A patch of protein surface that mixes greasy side chains, charged groups and exposed backbone poses an awkward chemical problem: a binder has to cover the hydrocarbon without stranding the polar atoms beside it. Here the patch belongs to adenylyl-sulfate kinase from Planctomycetia, and the binder is a nanobody. Nothing has been measured, and every structure and outcome below comes from computational prediction.

Target sequence: MLIAMAGLPGSGKSTLASRLAEALGGVVLSKDVVRAALFAPSVLDYSAAQDEIAMSAVYRAADYILRADPGRAVFLDGRTFSKPGQLDAPIALAASLNQPLQVIECACSDTLACARLEADHRAGTHPAGNRTPEMYAGVRAAAVPLTVPRLTLDTGALSLEDCVSRALAYLSRH

Starting nanobody: DVQLVESGGGLVQPGGSLRLSCAASESIFSTAFLAWYRQGPGEQRELVAVIFASGLTDYADSVKGRFTISRDNAKNMVYLLMSNLRPEDTAVYYCNRGRRDPWGQGTQVTVSS

Predicted starting complex, target first:
């Protein structure tokens, strides 16, 4: 199973992806983790080029895993999929595997997203050190609505357990 | 490709019980979930029960409290224990990994007086 985790920074998609991977015996492929592993602090710049390199590695790993084990759940995390064409690569990957792409979108208020980002930044708990309210404002301004079939979860209105339950129902029925 | 073979169907009276089995041709250990589906006469195939890799389960509202799904990863088996059977449970039952595998022949369950 190939699952794209969509949503703006601070929307809770990484937390949900981890919980879903536990329930499904699957794996999370995180762009932010891969980028941090590939680019030492002295060369880490969070550029679009580094982002594409990290995502290229993520997609290649997903292809390898799902060709060996098509029944495994693989979550693509760390890209917002909020820019035009960002879903083109995972759509093409899913098609090459003869599998549907499943999309889960996490949404919340801008206020809640920024509060989560500030808490994570202060605690140093996220692999990407640039996840600030200022970065959020730029990403939000550039975002366009998704038009693909998806599950949309309001992570500000739903508990984490409710999000997990709804996502499991969606993934098993889709 | 995993082949899934259903068995354990039959004719039963209302209120009766059956246990269905699904044998997988290879390991299901890493499979995200397995599910039972049913198709009644002139109906579309519907999800009945699902079991996730964690052991979590979910059921269609029409069978909650009457049916129990389980899996044995060591034996590559999935089971559906059906209790308090009703005439509307009459269907061909299939197991699958979210409609991703070729459908097996299924197993017929008939509930009639």

Residues are numbered sequentially along each chain, with no antibody numbering scheme. At the start, the nanobody's A32, F52 and A53 gather around target L24, while its F33 lies against target M1, L171 and S172. Binder S54 hydrogen-bonds to the backbone of target A23, and binder A32 to that of G71. Each round alters the current lead and is compared with it.

The first round, S30→E in CDR1, is expected to reduce affinity sharply. The serine hydrogen-bonds to target D69, whereas the glutamate variant has no reliably modelled binding mode. Putting one carboxylate beside another is a plausible cause.

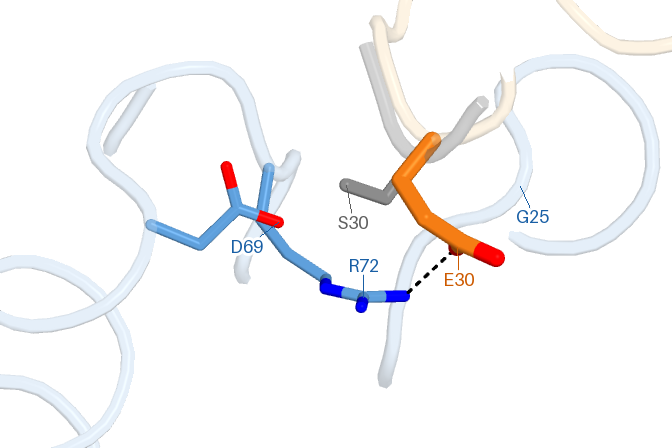
S30→E near target G25, D69 and R72, with the old side chain gray, the new one orange and target residues blue, as in all close-ups. Only one of the repeated predictions is pictured each time, with dashes for its possible hydrogen bonds; the text goes by what most predictions agree on, which may be fewer bonds.

With V50→Q + D58→E in CDR2, computed binding falls steeply. V50 rests on target S172, and D58 only grazes A169 and R173. Both replacements are longer, and glutamine makes a nonpolar contact polar, but the model cannot place the variant with confidence, and neither substitution can be blamed alone.

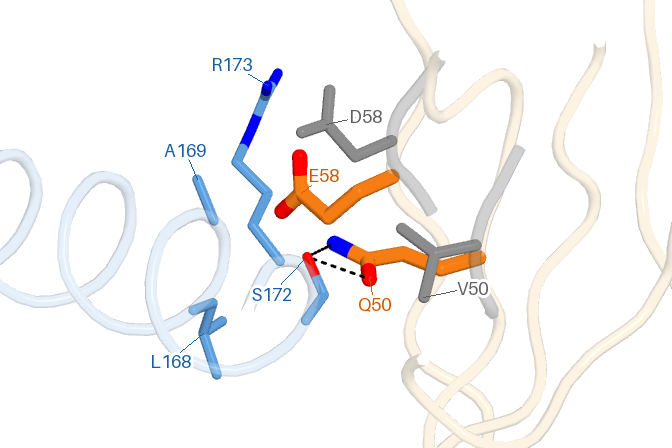
V50→Q + D58→E with target L168, A169, S172 and R173.

F33→A scores far below the lead. The CDR1 phenyl ring spans target M1, L171 and S172, bridging the two ends of that chain. A methyl group probably leaves too much of this surface uncovered, and no dependable complex emerges.

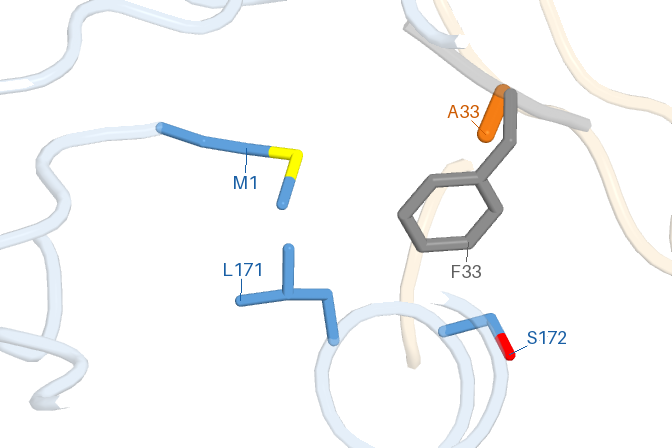
F33→A laid onto the earlier design's pose, with target M1, L171 and S172.

F33→W is also expected to hurt badly, again leaving the docking uncertain. Tryptophan keeps the aromatic character but adds bulk. Taken with alanine, this suggests that the space beside target M1 and L171 is close to phenylalanine's size.

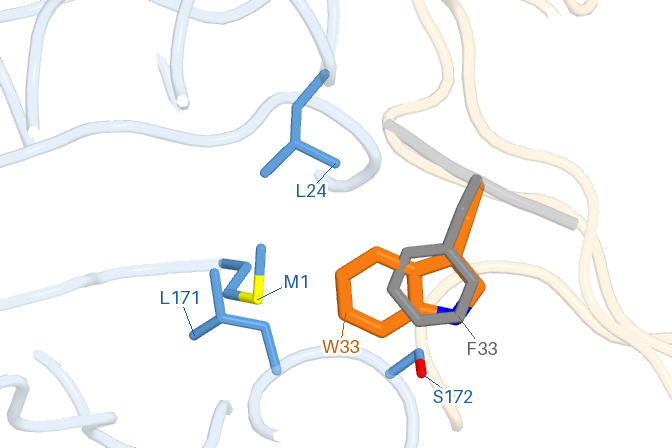
F33→W with target M1, L24, L171 and S172.

For S54→T + R100→Y, computed binding goes down a long way. In CDR2, S54 sits snugly on target A23 and bonds to its backbone, while in CDR3, R100 touches target M1 and hydrogen-bonds to Q102. Threonine's extra methyl might crowd the first contact, or tyrosine might disrupt the second. With no trustworthy pose, the two cannot be separated.

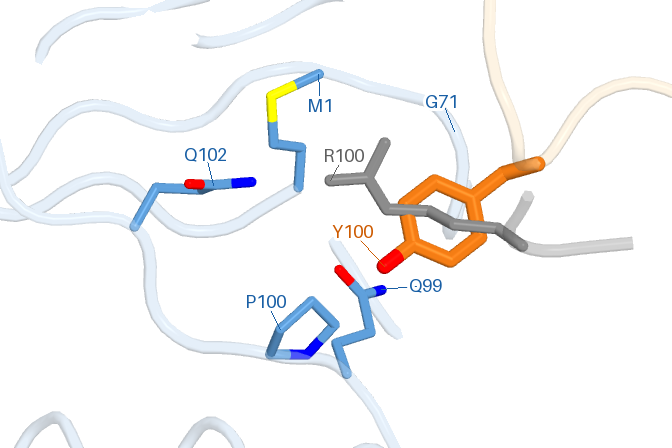
R100→Y with target M1, G71, Q99, P100 and Q102.

S30→L is expected to reduce affinity greatly, and the model finds no convincing placement. Leucine cannot replace serine's hydrogen bond to target D69. It is also uncharged, so repulsion cannot be the whole story at this position.

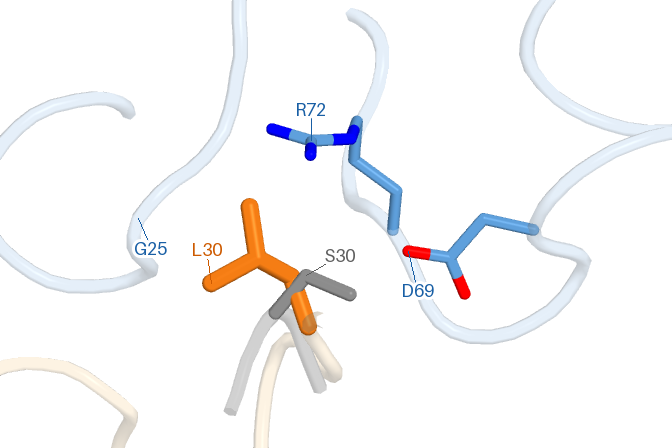
S30→L with target G25, D69 and R72.

S30→Y scores above the starting design and becomes the current lead. The bond to target D69 gives way to packing against R72, and elsewhere binder F33 loses contact with L171. Aromatic rings pair well with arginine, which may explain the gain. Tyrosine also shares serine's neutral, hydroxyl-bearing character, which glutamate and leucine lack.

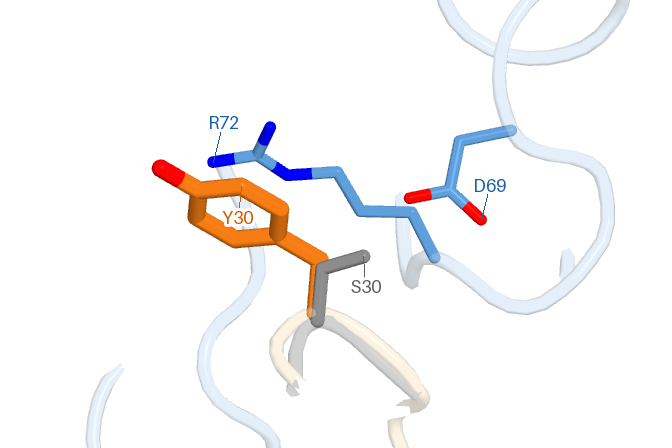
S30→Y with target D69 and R72.

F52→Y is expected to hurt severely. This CDR2 ring lies against target L24, L168 and S172, and adding a hydroxyl leaves the complex without a credible pose. A polar tip may be costly to bury beside the leucines, or may simply not fit.

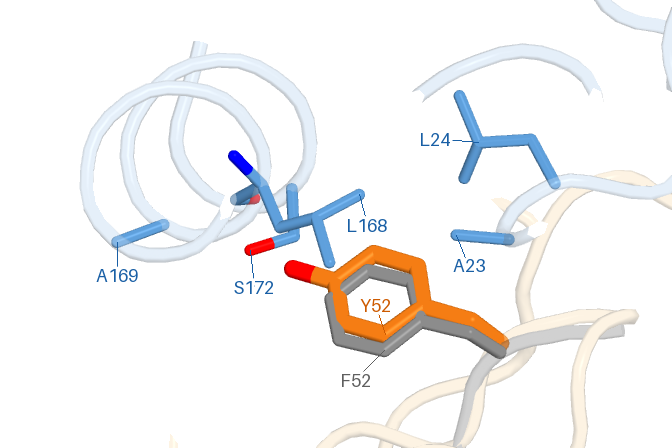
F52→Y laid onto the earlier design's pose, with target A23, L24, L168, A169 and S172.

Computed binding goes up with G98→N in CDR3, which is carried forward. Glycine makes no lasting contact, but asparagine reaches target M1 and hydrogen-bonds to the backbone of G71. A short amide seems well suited to this exposed loop backbone. Nearby, binder R99 gains packing on target R173, while binder R100 gives up its bond to Q102.

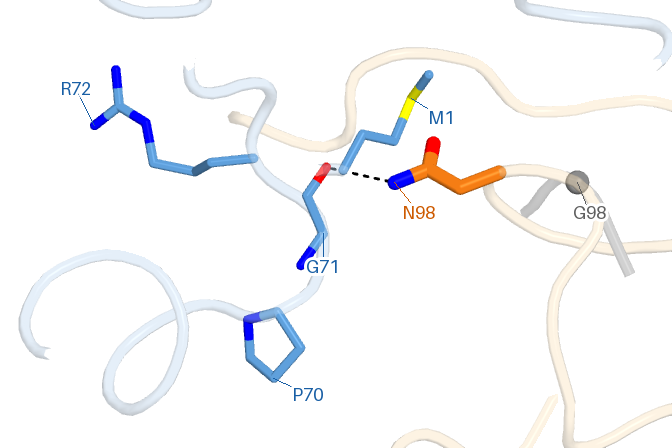
G98→N with target M1, P70, G71 and R72.

R99→N + R100→Q is expected to enhance affinity, and both join the lead. R99 lies on target R173 and H174 and bonds to the R173 backbone, whereas N99 settles on S172. Binder position 100 contacts target P100 before and after. Elsewhere, framework Y37 gains a hydrogen bond to the S172 backbone and binder R97 gains contact with G71, though F52 leaves S172. Shedding positive charge near target R173 may help, but the credit belongs to the pair.

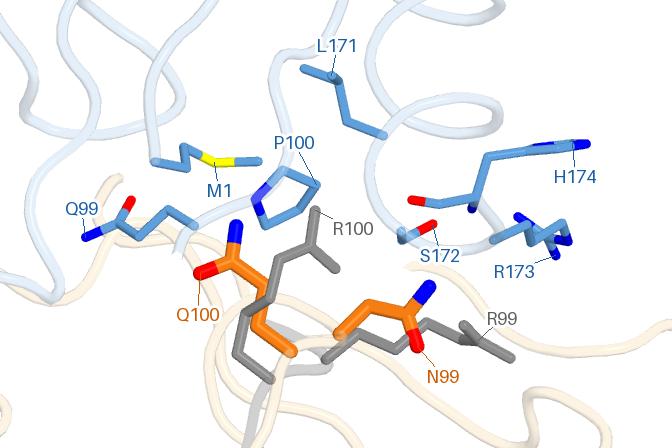
R99→N + R100→Q with target M1, Q99, P100, L171, S172, R173 and H174.

F52→P scores far below the current lead, with no well-defined docking. Proline probably cannot reach across target L24 and L168 as the phenyl ring does, and its constrained backbone may also distort CDR2.

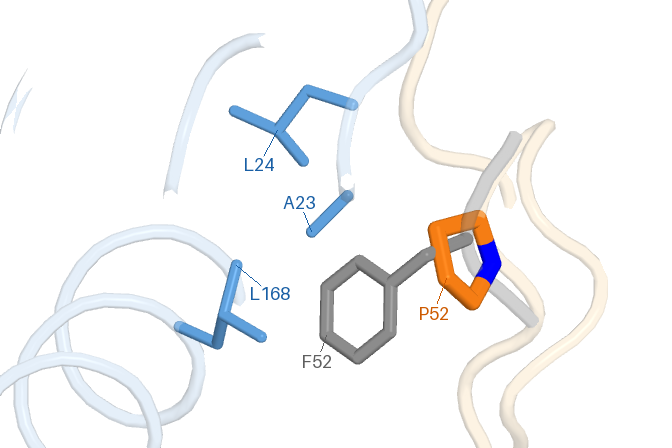
F52→P laid onto the earlier design's pose, with target A23, L24 and L168.

With F52→W, computed binding drops heavily. Tryptophan still touches target L24 and L168, but the nanobody shifts, pulling its A32 off target A73 and its V50 off S172. The larger ring appears to keep its own contacts at its neighbours' expense. Together, the three replacements point to a close fit around phenylalanine.

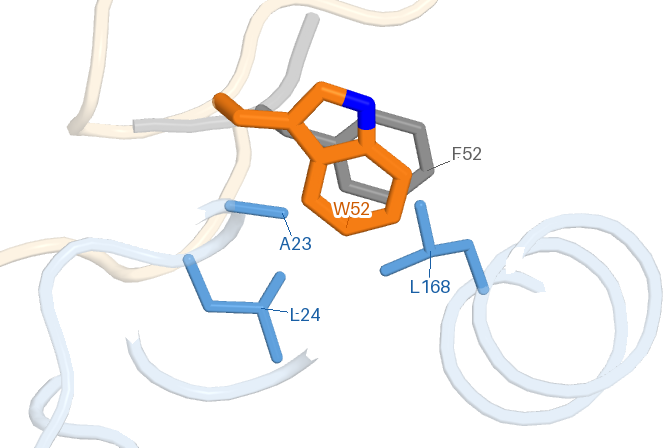
F52→W with target A23, L24 and L168.

R97→L is expected to reduce affinity substantially. The CDR3 arginine lies along target P70 and G71, while leucine makes no persistent contact, perhaps because it is too short. Binder Y30 picks up target D69, but binder A32 loses A73 and N99 loses S172, so the disturbance extends beyond the substituted residue.

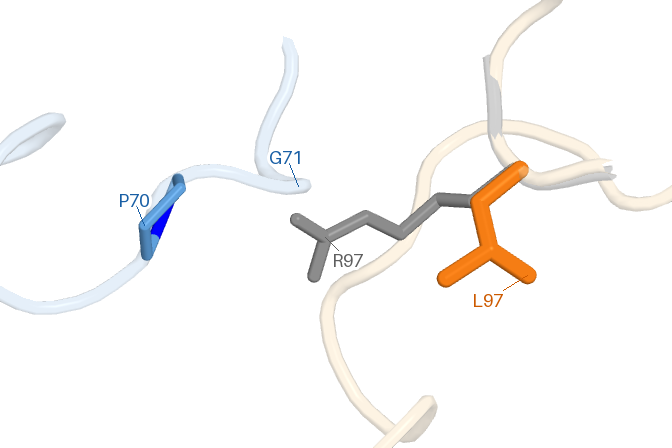
R97→L with target P70 and G71.

T31→S in CDR1 scores about level with the lead and is not kept. Both residues merely brush target L24 and G71, so threonine's methyl group seems to contribute little.

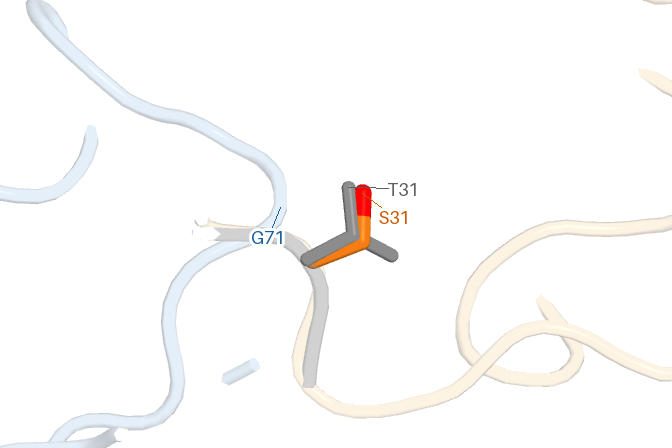
T31→S with target G71.

Y30→S + D101→P leaves computed binding essentially unchanged, and the lead stands. Serine trades the packing on target R72 for the original hydrogen bond to D69, while binder position 101 makes no stable contact either way. Tyrosine may matter less now that CDR3 has changed, or proline may offset its loss. The contacts do not settle which.

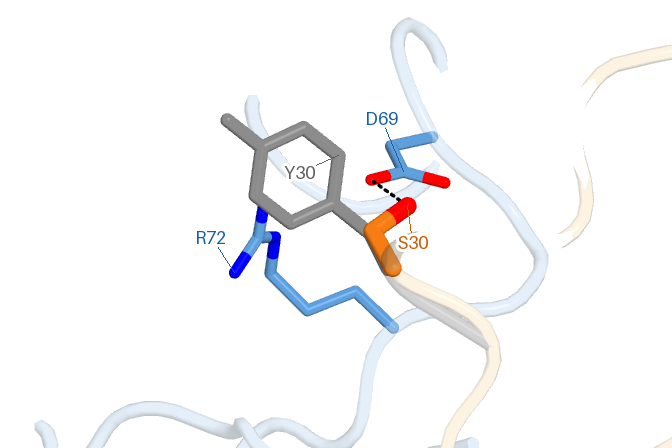
Y30→S with target D69 and R72.

The best design overall carries S30→Y + G98→N + R99→N + R100→Q. It scores far above the start and has a confidently modelled interface, in which binder F33 again touches target L171.

Final nanobody: DVQLVESGGGLVQPGGSLRLSCAASESIFYTAFLAWYRQGPGEQRELVAVIFASGLTDYADSVKGRFTISRDNAKNMVYLLMSNLRPEDTAVYYCNRNNQDPWGQGTQVTVSS

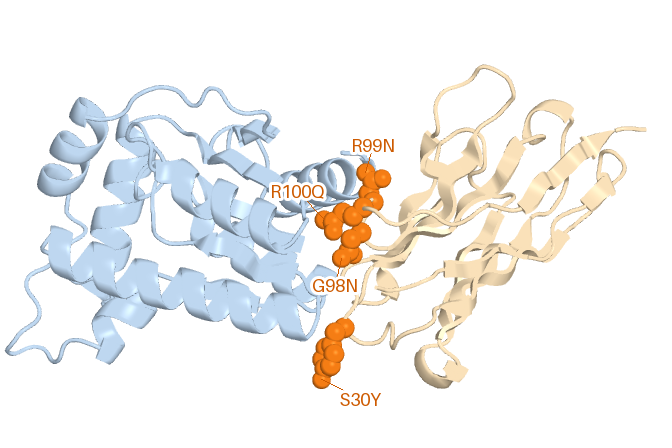
The final complex, with the target pale blue, the binder pale orange and side chains that differ from the start as orange spheres.

For this target, the predictions favor a closely fitted core of two binder phenylalanines: F33 against target M1, L171 and S172, and F52 against L24 and L168. Every replacement tried at either position, smaller, larger or more polar, is expected to hurt greatly. Around them, binder A32, V50, A53 and S54 provide compact contacts and Y37 bonds to the target backbone, although none of these is tested alone.

At the rim, the predictions favor side chains able to meet polar groups. Binder position 30 takes tyrosine against target R72 or serine against D69, with glutamate and leucine best avoided. CDR3 does best with arginine rather than leucine at 97, along target P70 and G71, an asparagine at 98 that reaches the G71 backbone, and neutral amides in place of the arginine pair at 99 and 100.